The target is a CatB-related O-acetyltransferase from Enterocloster lavalensis.

Target sequence: MNNDTVPYGKVTIGNDVWIGQYAVILPSCKHIGDGAVIGAGSIVTKDVPDYAVVVGNPAKIRKYRYTEEQIQQIKATRWWDWDVEYLKKNASALSDLELLLALSSQKHPE

Starting nanobody, numbered sequentially along the chain: EVQLVESGGGLVQPGGSLRLSCAASGFTLSLADIAWFRQAPGKEREGVSGIDVKDGSTYYADSVKGRFTISSDNAKNTVYLQMNSLRPEDTAVYYCARMMFVDSGYISPLDAKYWGKGTLVTVSS

In silico complex, binder last:
Amino acid sequence: MNNDTVPYGKVTIGNDVWIGQYAVILPSCKHIGDGAVIGAGSIVTKDVPDYAVVVGNPAKIRKYRYTEEQIQQIKATRWWDWDVEYLKKNASALSDLELLLALSSQKHPE
Amino acid sequence: EVQLVESGGGLVQPGGSLRLSCAASGFTLSLADIAWFRQAPGKEREGVSGIDVKDGSTYYADSVKGRFTISSDNAKNTVYLQMNSLRPEDTAVYYCARMMFVDSGYISPLDAKYWGKGTLVTVSS
Repeated sequence: MNNDTVPYGKVTIGNDVWIGQYAVILPSCKHIGDGAVIGAGSIVTKDVPDYAVVVGNPAKIRKYRYTEEQIQQIKATRWWDWDVEYLKKNASALSDLELLLALSSQKHPE
Repeated sequence: EVQLVESGGGLVQPGGSLRLSCAASGFTLSLADIAWFRQAPGKEREGVSGIDVKDGSTYYADSVKGRFTISSDNAKNTVYLQMNSLRPEDTAVYYCARMMFVDSGYISPLDAKYWGKGTLVTVSS
């Protein structure tokens, strides 16, 4: 049995990706970057950059969630390696940069 | 721990004004995207207005442009919807939502992460 945790086929999806309801990802999309947001009902035809917000049919980049410096700070937390029960209790931190950075500076279970 | 509490709804005559407040707690408003939605009886919840508080960009539905103004007060952790020139068709329960994003051309309830309980606005003579 194949225990691969990466999606089968040709699409890879990064950490902290939000895929809205009714979104469609076409085979021409090979990668969806870390922290990407795909708006509800969007039709994704191309790769999506890290922390990009894409909307529409075809989906277009509308903005980025954070500056490059902020993105580097988020990645340094390695929050995707944290204990899942801790993340569940602190789920609002995944959408609040100041809270995430504060939690990262505290002792937390992995 | 994230909470959004709406207030300021009520009964008002056509042509009147109301200001709705959305008091936020449990997150940093100055980094957030916030929107107002409304739901009239028998209708689907629809977008009214939104703000990306970080950069100040705003969205308004065509039906409210020129009459409604969204704003934020980071010191009070509160978003406001000033509603002027109210019409009977504005009658609805108004909901504040924390959004995954606000786009200047479009908002959808499907992109909301957290919802308030709503405040009723009735426009009637």

Structures and outcomes alike are computational: a prediction, not an assay, decides each verdict.

The first design makes the binder swaps K54→S, Y106→G, L110→N and K113→A, and the predicted binding call is a loss. In CDR3, Y106 lies against target V55 and L110 against target Y22 and A40. Glycine has no side chain to offer, and asparagine only grazes the surface. Binder V102 also loses its backbone hydrogen bond to target K63. The replaced lysines hardly touch the target, so lost CDR3 contact is the likelier cause. The starting nanobody remains the incumbent.

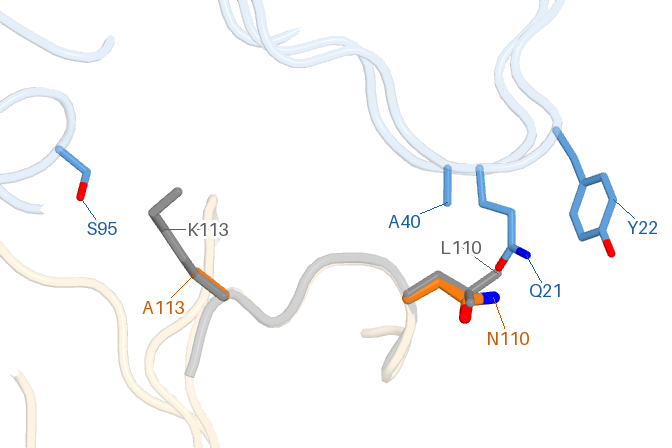
L110→N and K113→A, with old side chains in gray, new ones in orange, and target Q21, Y22, A40 and S95 in blue. Only one of the repeated predictions is pictured each time, with dashes for its possible hydrogen bonds; the discussion ignores those that don't recur across predictions.

Combining L31→T, M100→S, D103→E and D111→F appears strongly detrimental to predicted binding. This design cannot be placed reliably on the target, so only the old contacts offer clues. Binder M100 rests on target W18 and V37, a nonpolar patch that serine would cover poorly. Binder D111 hydrogen-bonds to the backbone of target A40, which a phenylalanine side chain cannot do.

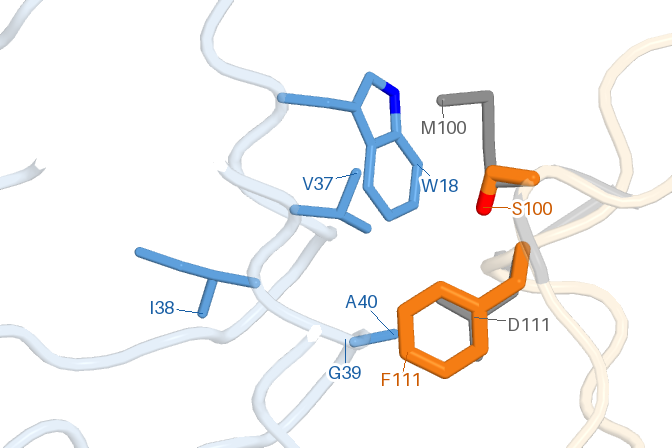
D111→F and M100→S, laid onto the incumbent's pose beside target W18, V37 and A40.

If G26→M, D33→Y, R98→Y and K113→L are introduced, the computed verdict for binding is severe impairment. No dependable pose emerges. In the incumbent, D33 in CDR1 forms a salt bridge with target K63, and R98 in CDR3 hydrogen-bonds to the backbone of target S95. The tyrosines remove those charges and add rigid rings, plausibly upsetting either site.

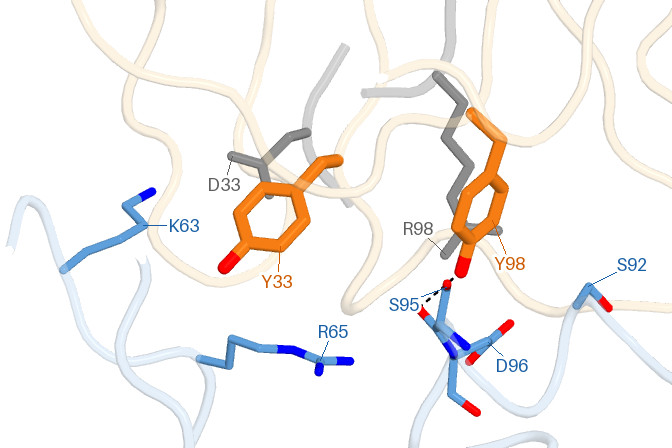
R98→Y and D33→Y, with target K63, R65, S92, S95 and D96.

For R98→N with V102→Q, the modelled binding call is a loss. The shorter N98 no longer reaches target S95, whereas Q102 keeps the hydrogen bond to target K63, which uses the binder's backbone. Binder T28 also shifts from target E98 to D96. Losing the arginine's reach is a reasonable explanation, though neither swap is tested alone.

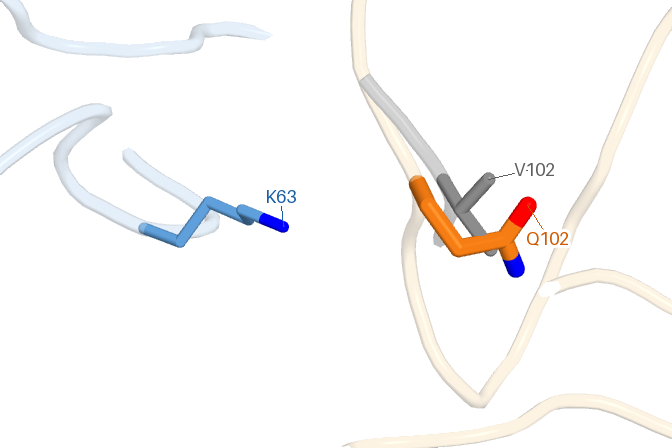
V102→Q beside target K63.

The set F27→W, L31→F, K113→Q and Y114→F appears beneficial to predicted binding. In CDR1, L31 only brushes target E98, while the larger F31 settles against target Q70. Binder W27 stays marginal, Q113 and F114 make no lasting contact, and T28 loses its hydrogen bond to target E98. The new packing may be what helps, but the gain belongs to the whole set, which is carried forward as the incumbent.

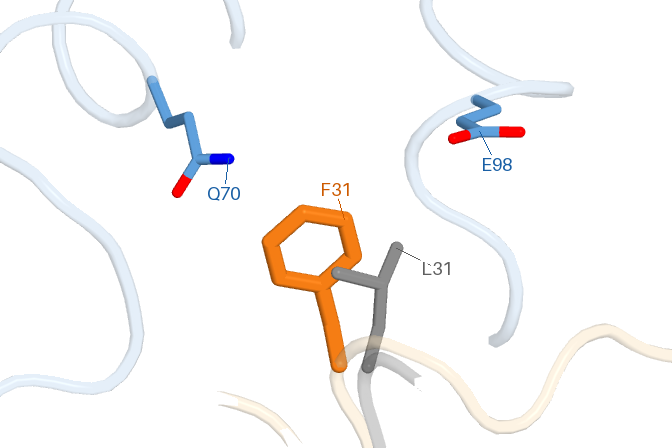
L31→F with target Q70 and E98.

With F31→N, R98→N, M100→V and V102→D, the expected verdict for binding is severe impairment. The binder's placement becomes uncertain. These swaps remove the ring on target Q70, the arginine reaching target S95 and the long nonpolar side chain on target W18 and V37. R98→N costs less in its earlier pairing, which suggests that the other swaps add damage.

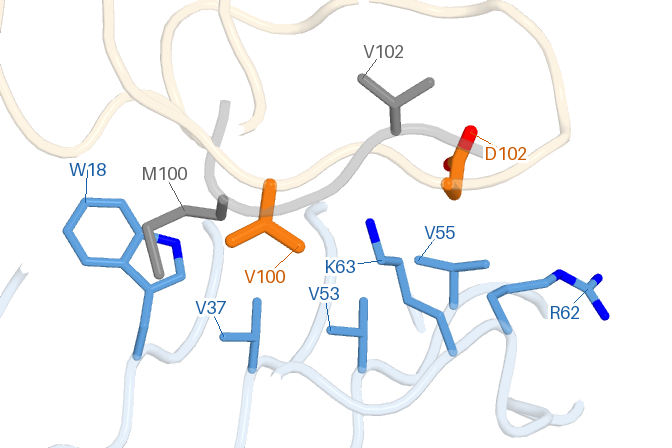
M100→V and V102→D, with target W18, V37, V55 and K63.

The computed binding call for R98→P, M100→Y, Y106→N and D111→E is a large loss. There is no trustworthy pose, and every swap alters a CDR3 contact. Proline restricts the backbone and cannot replace arginine's bond to target S95, while asparagine offers target V55 little nonpolar surface. Even glutamate, which keeps the charge, may be too long for the hydrogen bond to target A40.

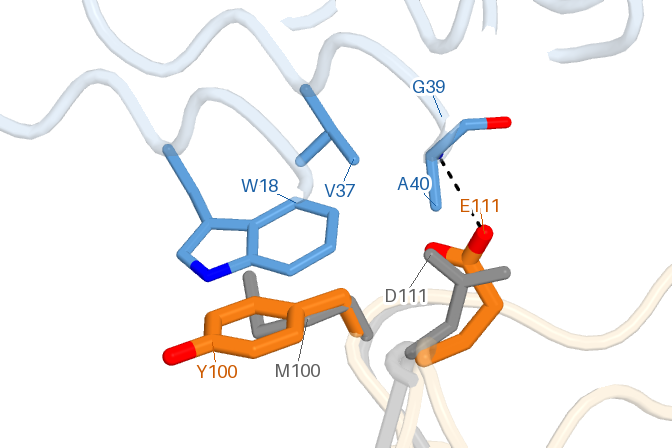
D111→E and M100→Y, with target W18, V37, G39 and A40.

Pairing R98→L with D111→F appears highly detrimental to modelled binding. Again the complex is poorly defined. The original side chains hydrogen-bond to the target's backbone, at S95 and A40 respectively, and their hydrophobic replacements cannot. Extra nonpolar surface seems a poor substitute for these directional interactions.

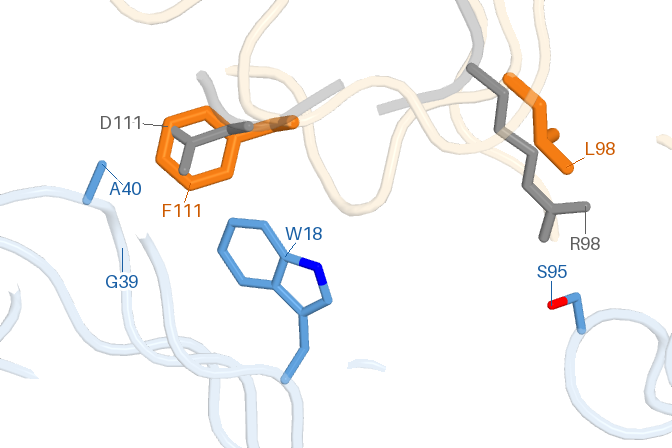
D111→F and R98→L, with target W18, G39, A40 and S95.

If F101→L and Y106→I go in, the predicted verdict for binding is severe impairment. In the incumbent, F101 spreads across target V37, G39, V53 and V55, with Y106 also leaning on that last valine. The replacements are hydrophobic, yet no convincing pose results. This patch probably needs the breadth and flatness of an aromatic ring at one or both positions.

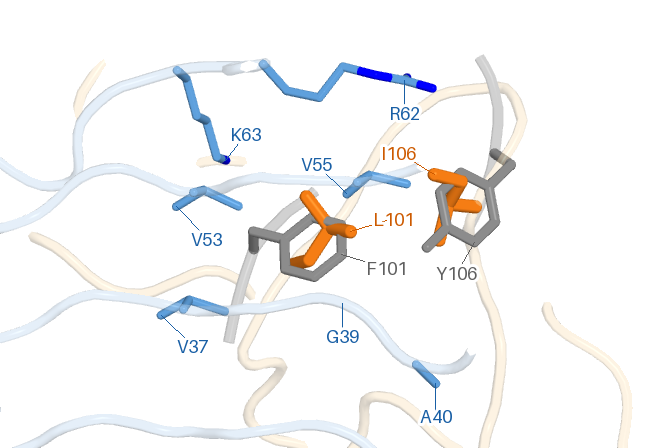
F101→L and Y106→I, with target V37, G39, V53 and V55.

For F31→L plus M100→F, the computed binding call is a gain. Back at leucine, binder position 31 leaves target Q70 and nestles against target Y66 and L97, suitable partners for a nonpolar side chain. F100 keeps methionine's contact with target W18, though not V37, and binder T28 gains a hydrogen bond to target D96. Aromatic packing against the tryptophan may contribute, but so may the resettled CDR1. Both swaps join the incumbent.

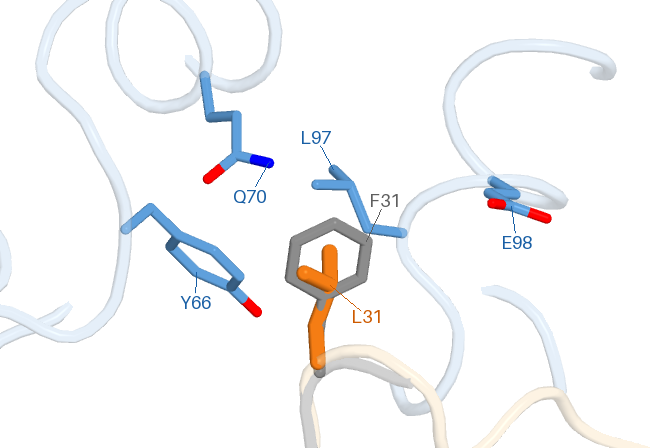
F31→L with target Y66, Q70, L97 and E98.

F100→G together with Y106→R appears detrimental to predicted binding. R106 still lies on target V55 and adds a hydrogen bond to the backbone of target A40. However, target W18 loses its packing against binder positions 100 and 111, and binder T28 loses a hydrogen bond to target D96. Uncovering the tryptophan likely outweighs whatever the arginine adds.

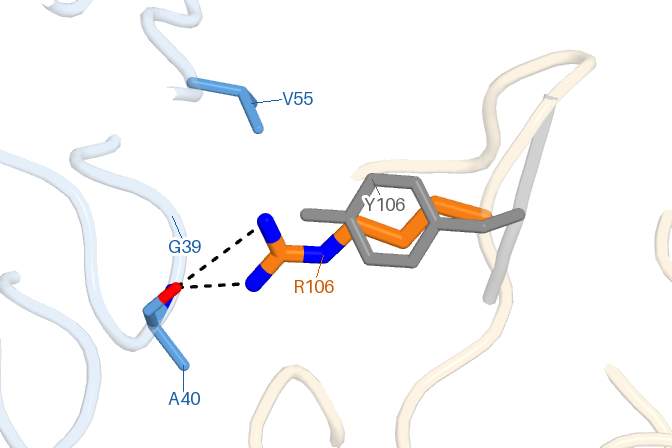
Y106→R with target G39, A40 and V55.

Introduce G26→R, T28→S, D33→E and D103→L, and the modelled verdict for binding is improvement. In CDR3, position 103 trades a salt bridge with target R62 for packing against target V55, R62 and K63. Arginine and lysine have long hydrocarbon stems, so a leucine can suit them despite their charged tips.

In CDR1, R26 gains a backbone hydrogen bond to target S92, S28 retains only the backbone bond to target D96, and E33 preserves the salt bridge with target K63. No swap can be credited alone, and all four pass into the incumbent.

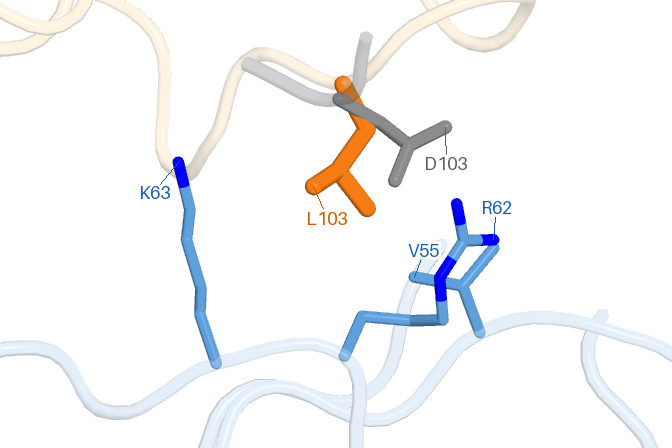
D103→L with target V55, R62 and K63.

The predicted binding call for F100→M, L103→F, L110→I and D111→L is a large loss. The design finds no reliable placement. Methionine at 100 is compatible with the pose in earlier designs, so it is unlikely to be the whole cause. Removing the aspartate that bonds to target A40 is a stronger suspect, and the reshaped side chains at 103 and 110 may also fit badly.

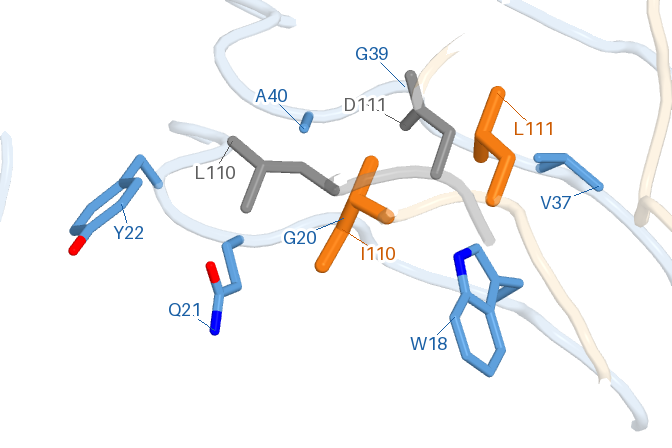
L110→I and D111→L, with target W18, Y22, V37 and A40.

A design carrying R26→K, D52→G, R98→K and L103→Y appears strongly detrimental to computed binding. G52 in CDR2 gives up a salt bridge with target K63, K26 loses the backbone bond to target S92, and K98 loses hold of target S95. Y103 touches target R62 but no longer V55 or K63. The damage is widespread, and positive charge alone does not seem to preserve the arginines' contacts.

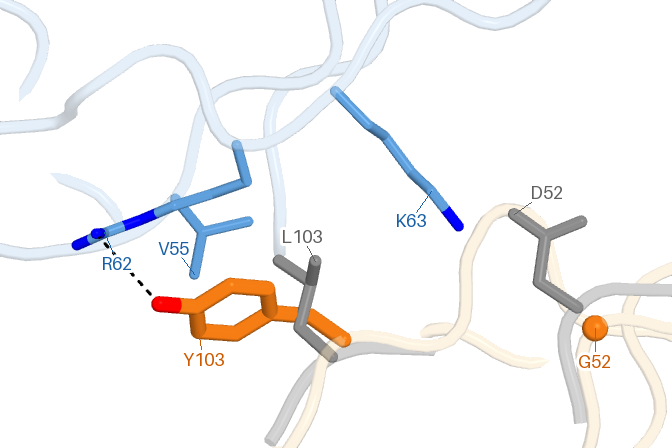
L103→Y and D52→G, with target V55, R62 and K63.

If R26→N and K54→L are introduced, the expected verdict for binding is severe impairment. N26 loses the backbone hydrogen bond to target S92, while binder position 54 in CDR2 only skims target R65 before and after. These small contact changes do not explain so large a drop.

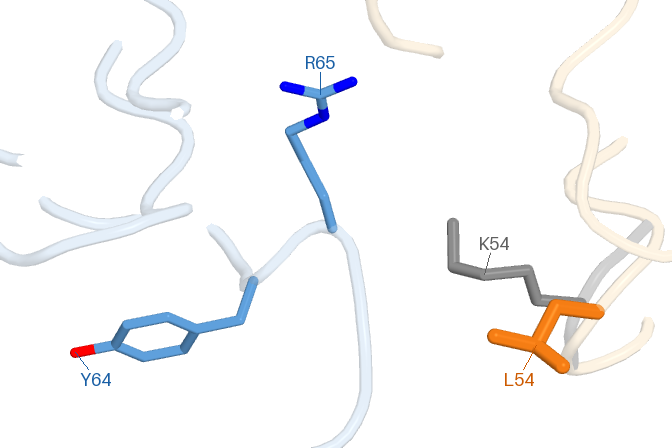
K54→L with target Y64 and R65.

For L31→P, D52→R, S104→D and L110→I, the modelled binding call is a large loss. With no credible pose, the clearest suspect is D52→R, which puts a positive charge where the incumbent pairs an acid with target K63. Proline may also distort CDR1 near target L97, and isoleucine's branching may sit poorly against target Y22 and A40.

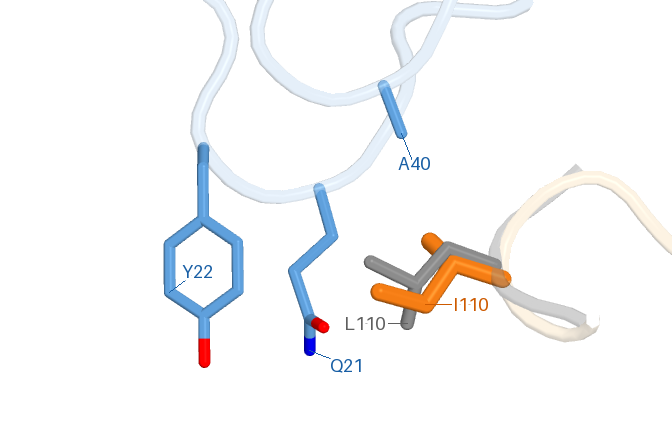
L110→I, laid onto the incumbent's pose beside target Q21, Y22 and A40.

The combination E33→T, R98→K, L103→S and L110→D appears highly detrimental to predicted binding. Its position on the target is unresolved. Threonine cannot keep the salt bridge with target K63, and lysine may again miss target S95. Both leucines give way to small polar residues, probably sacrificing the packing around target V55 and Y22.

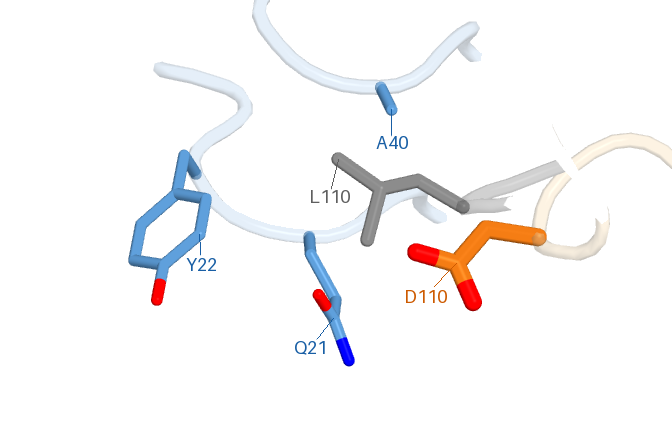
L110→D with target Q21, Y22 and A40.

With L31→K and D52→E, the computed verdict for binding is impairment. K31 exchanges packing on target L97 for a salt bridge with target E98, and E52 still pairs with target K63. Meanwhile, binder S28 loses its backbone bond to target D96, and binder R98 loses its hydrogen bond and packing at target S95. The new charge pair, or the longer acid, may pull the binder out of register with this stretch.

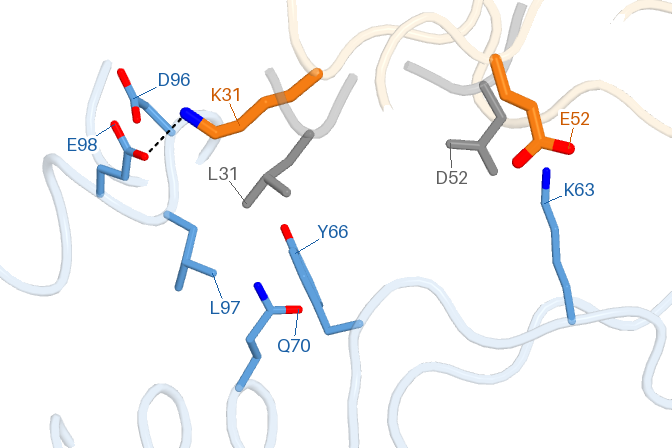
L31→K and D52→E, with target K63, D96, L97 and E98.

The best design overall is the incumbent carrying G26→R, F27→W, T28→S, D33→E, M100→F, D103→L, K113→Q and Y114→F, with position 31 back at leucine. Its predicted binding is far better than that of the starting nanobody, although confidence in the modelled interface is only moderate.

Final sequence: EVQLVESGGGLVQPGGSLRLSCAASRWSLSLAEIAWFRQAPGKEREGVSGIDVKDGSTYYADSVKGRFTISSDNAKNTVYLQMNSLRPEDTAVYYCARMFFVLSGYISPLDAQFWGKGTLVTVSS

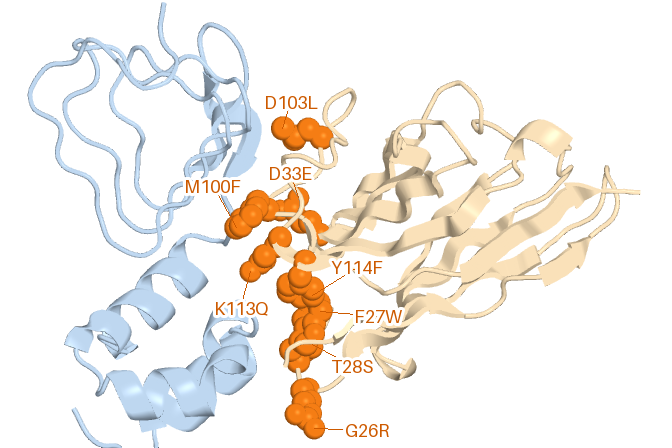
The whole final complex, with the target in pale blue, the binder in pale orange and side chains that differ from the start as orange spheres.

The predictions favor a binder whose CDR3 covers the target's nonpolar surface with well-fitting side chains. That means aromatic F100 on target W18, F101 across target V37, G39, V53 and V55, and Y106 on target V55. Leucine suits binder position 103, against target V55, R62 and K63, and position 110, against target Y22 and A40.

Around that packing, they favor acids at binder positions 33 and 52 to meet target K63, aspartate at 111 for the backbone of target A40, and arginine at 98 for the backbone of target S95. CDR1 contributes backbone hydrogen bonds from R26 and S28 to target S92 and D96, plus a nonpolar residue at 31 beside target L97.

They disfavor stripping the CDR3 rings, making the packing leucines polar, removing or reversing the charges facing target K63, and replacing binder R98 or D111, even conservatively. Because the swaps always come in groups, these preferences for single positions are inferences. Across the designs, the predictions give little reason to add a hydrogen bond or salt bridge at the expense of existing nonpolar packing.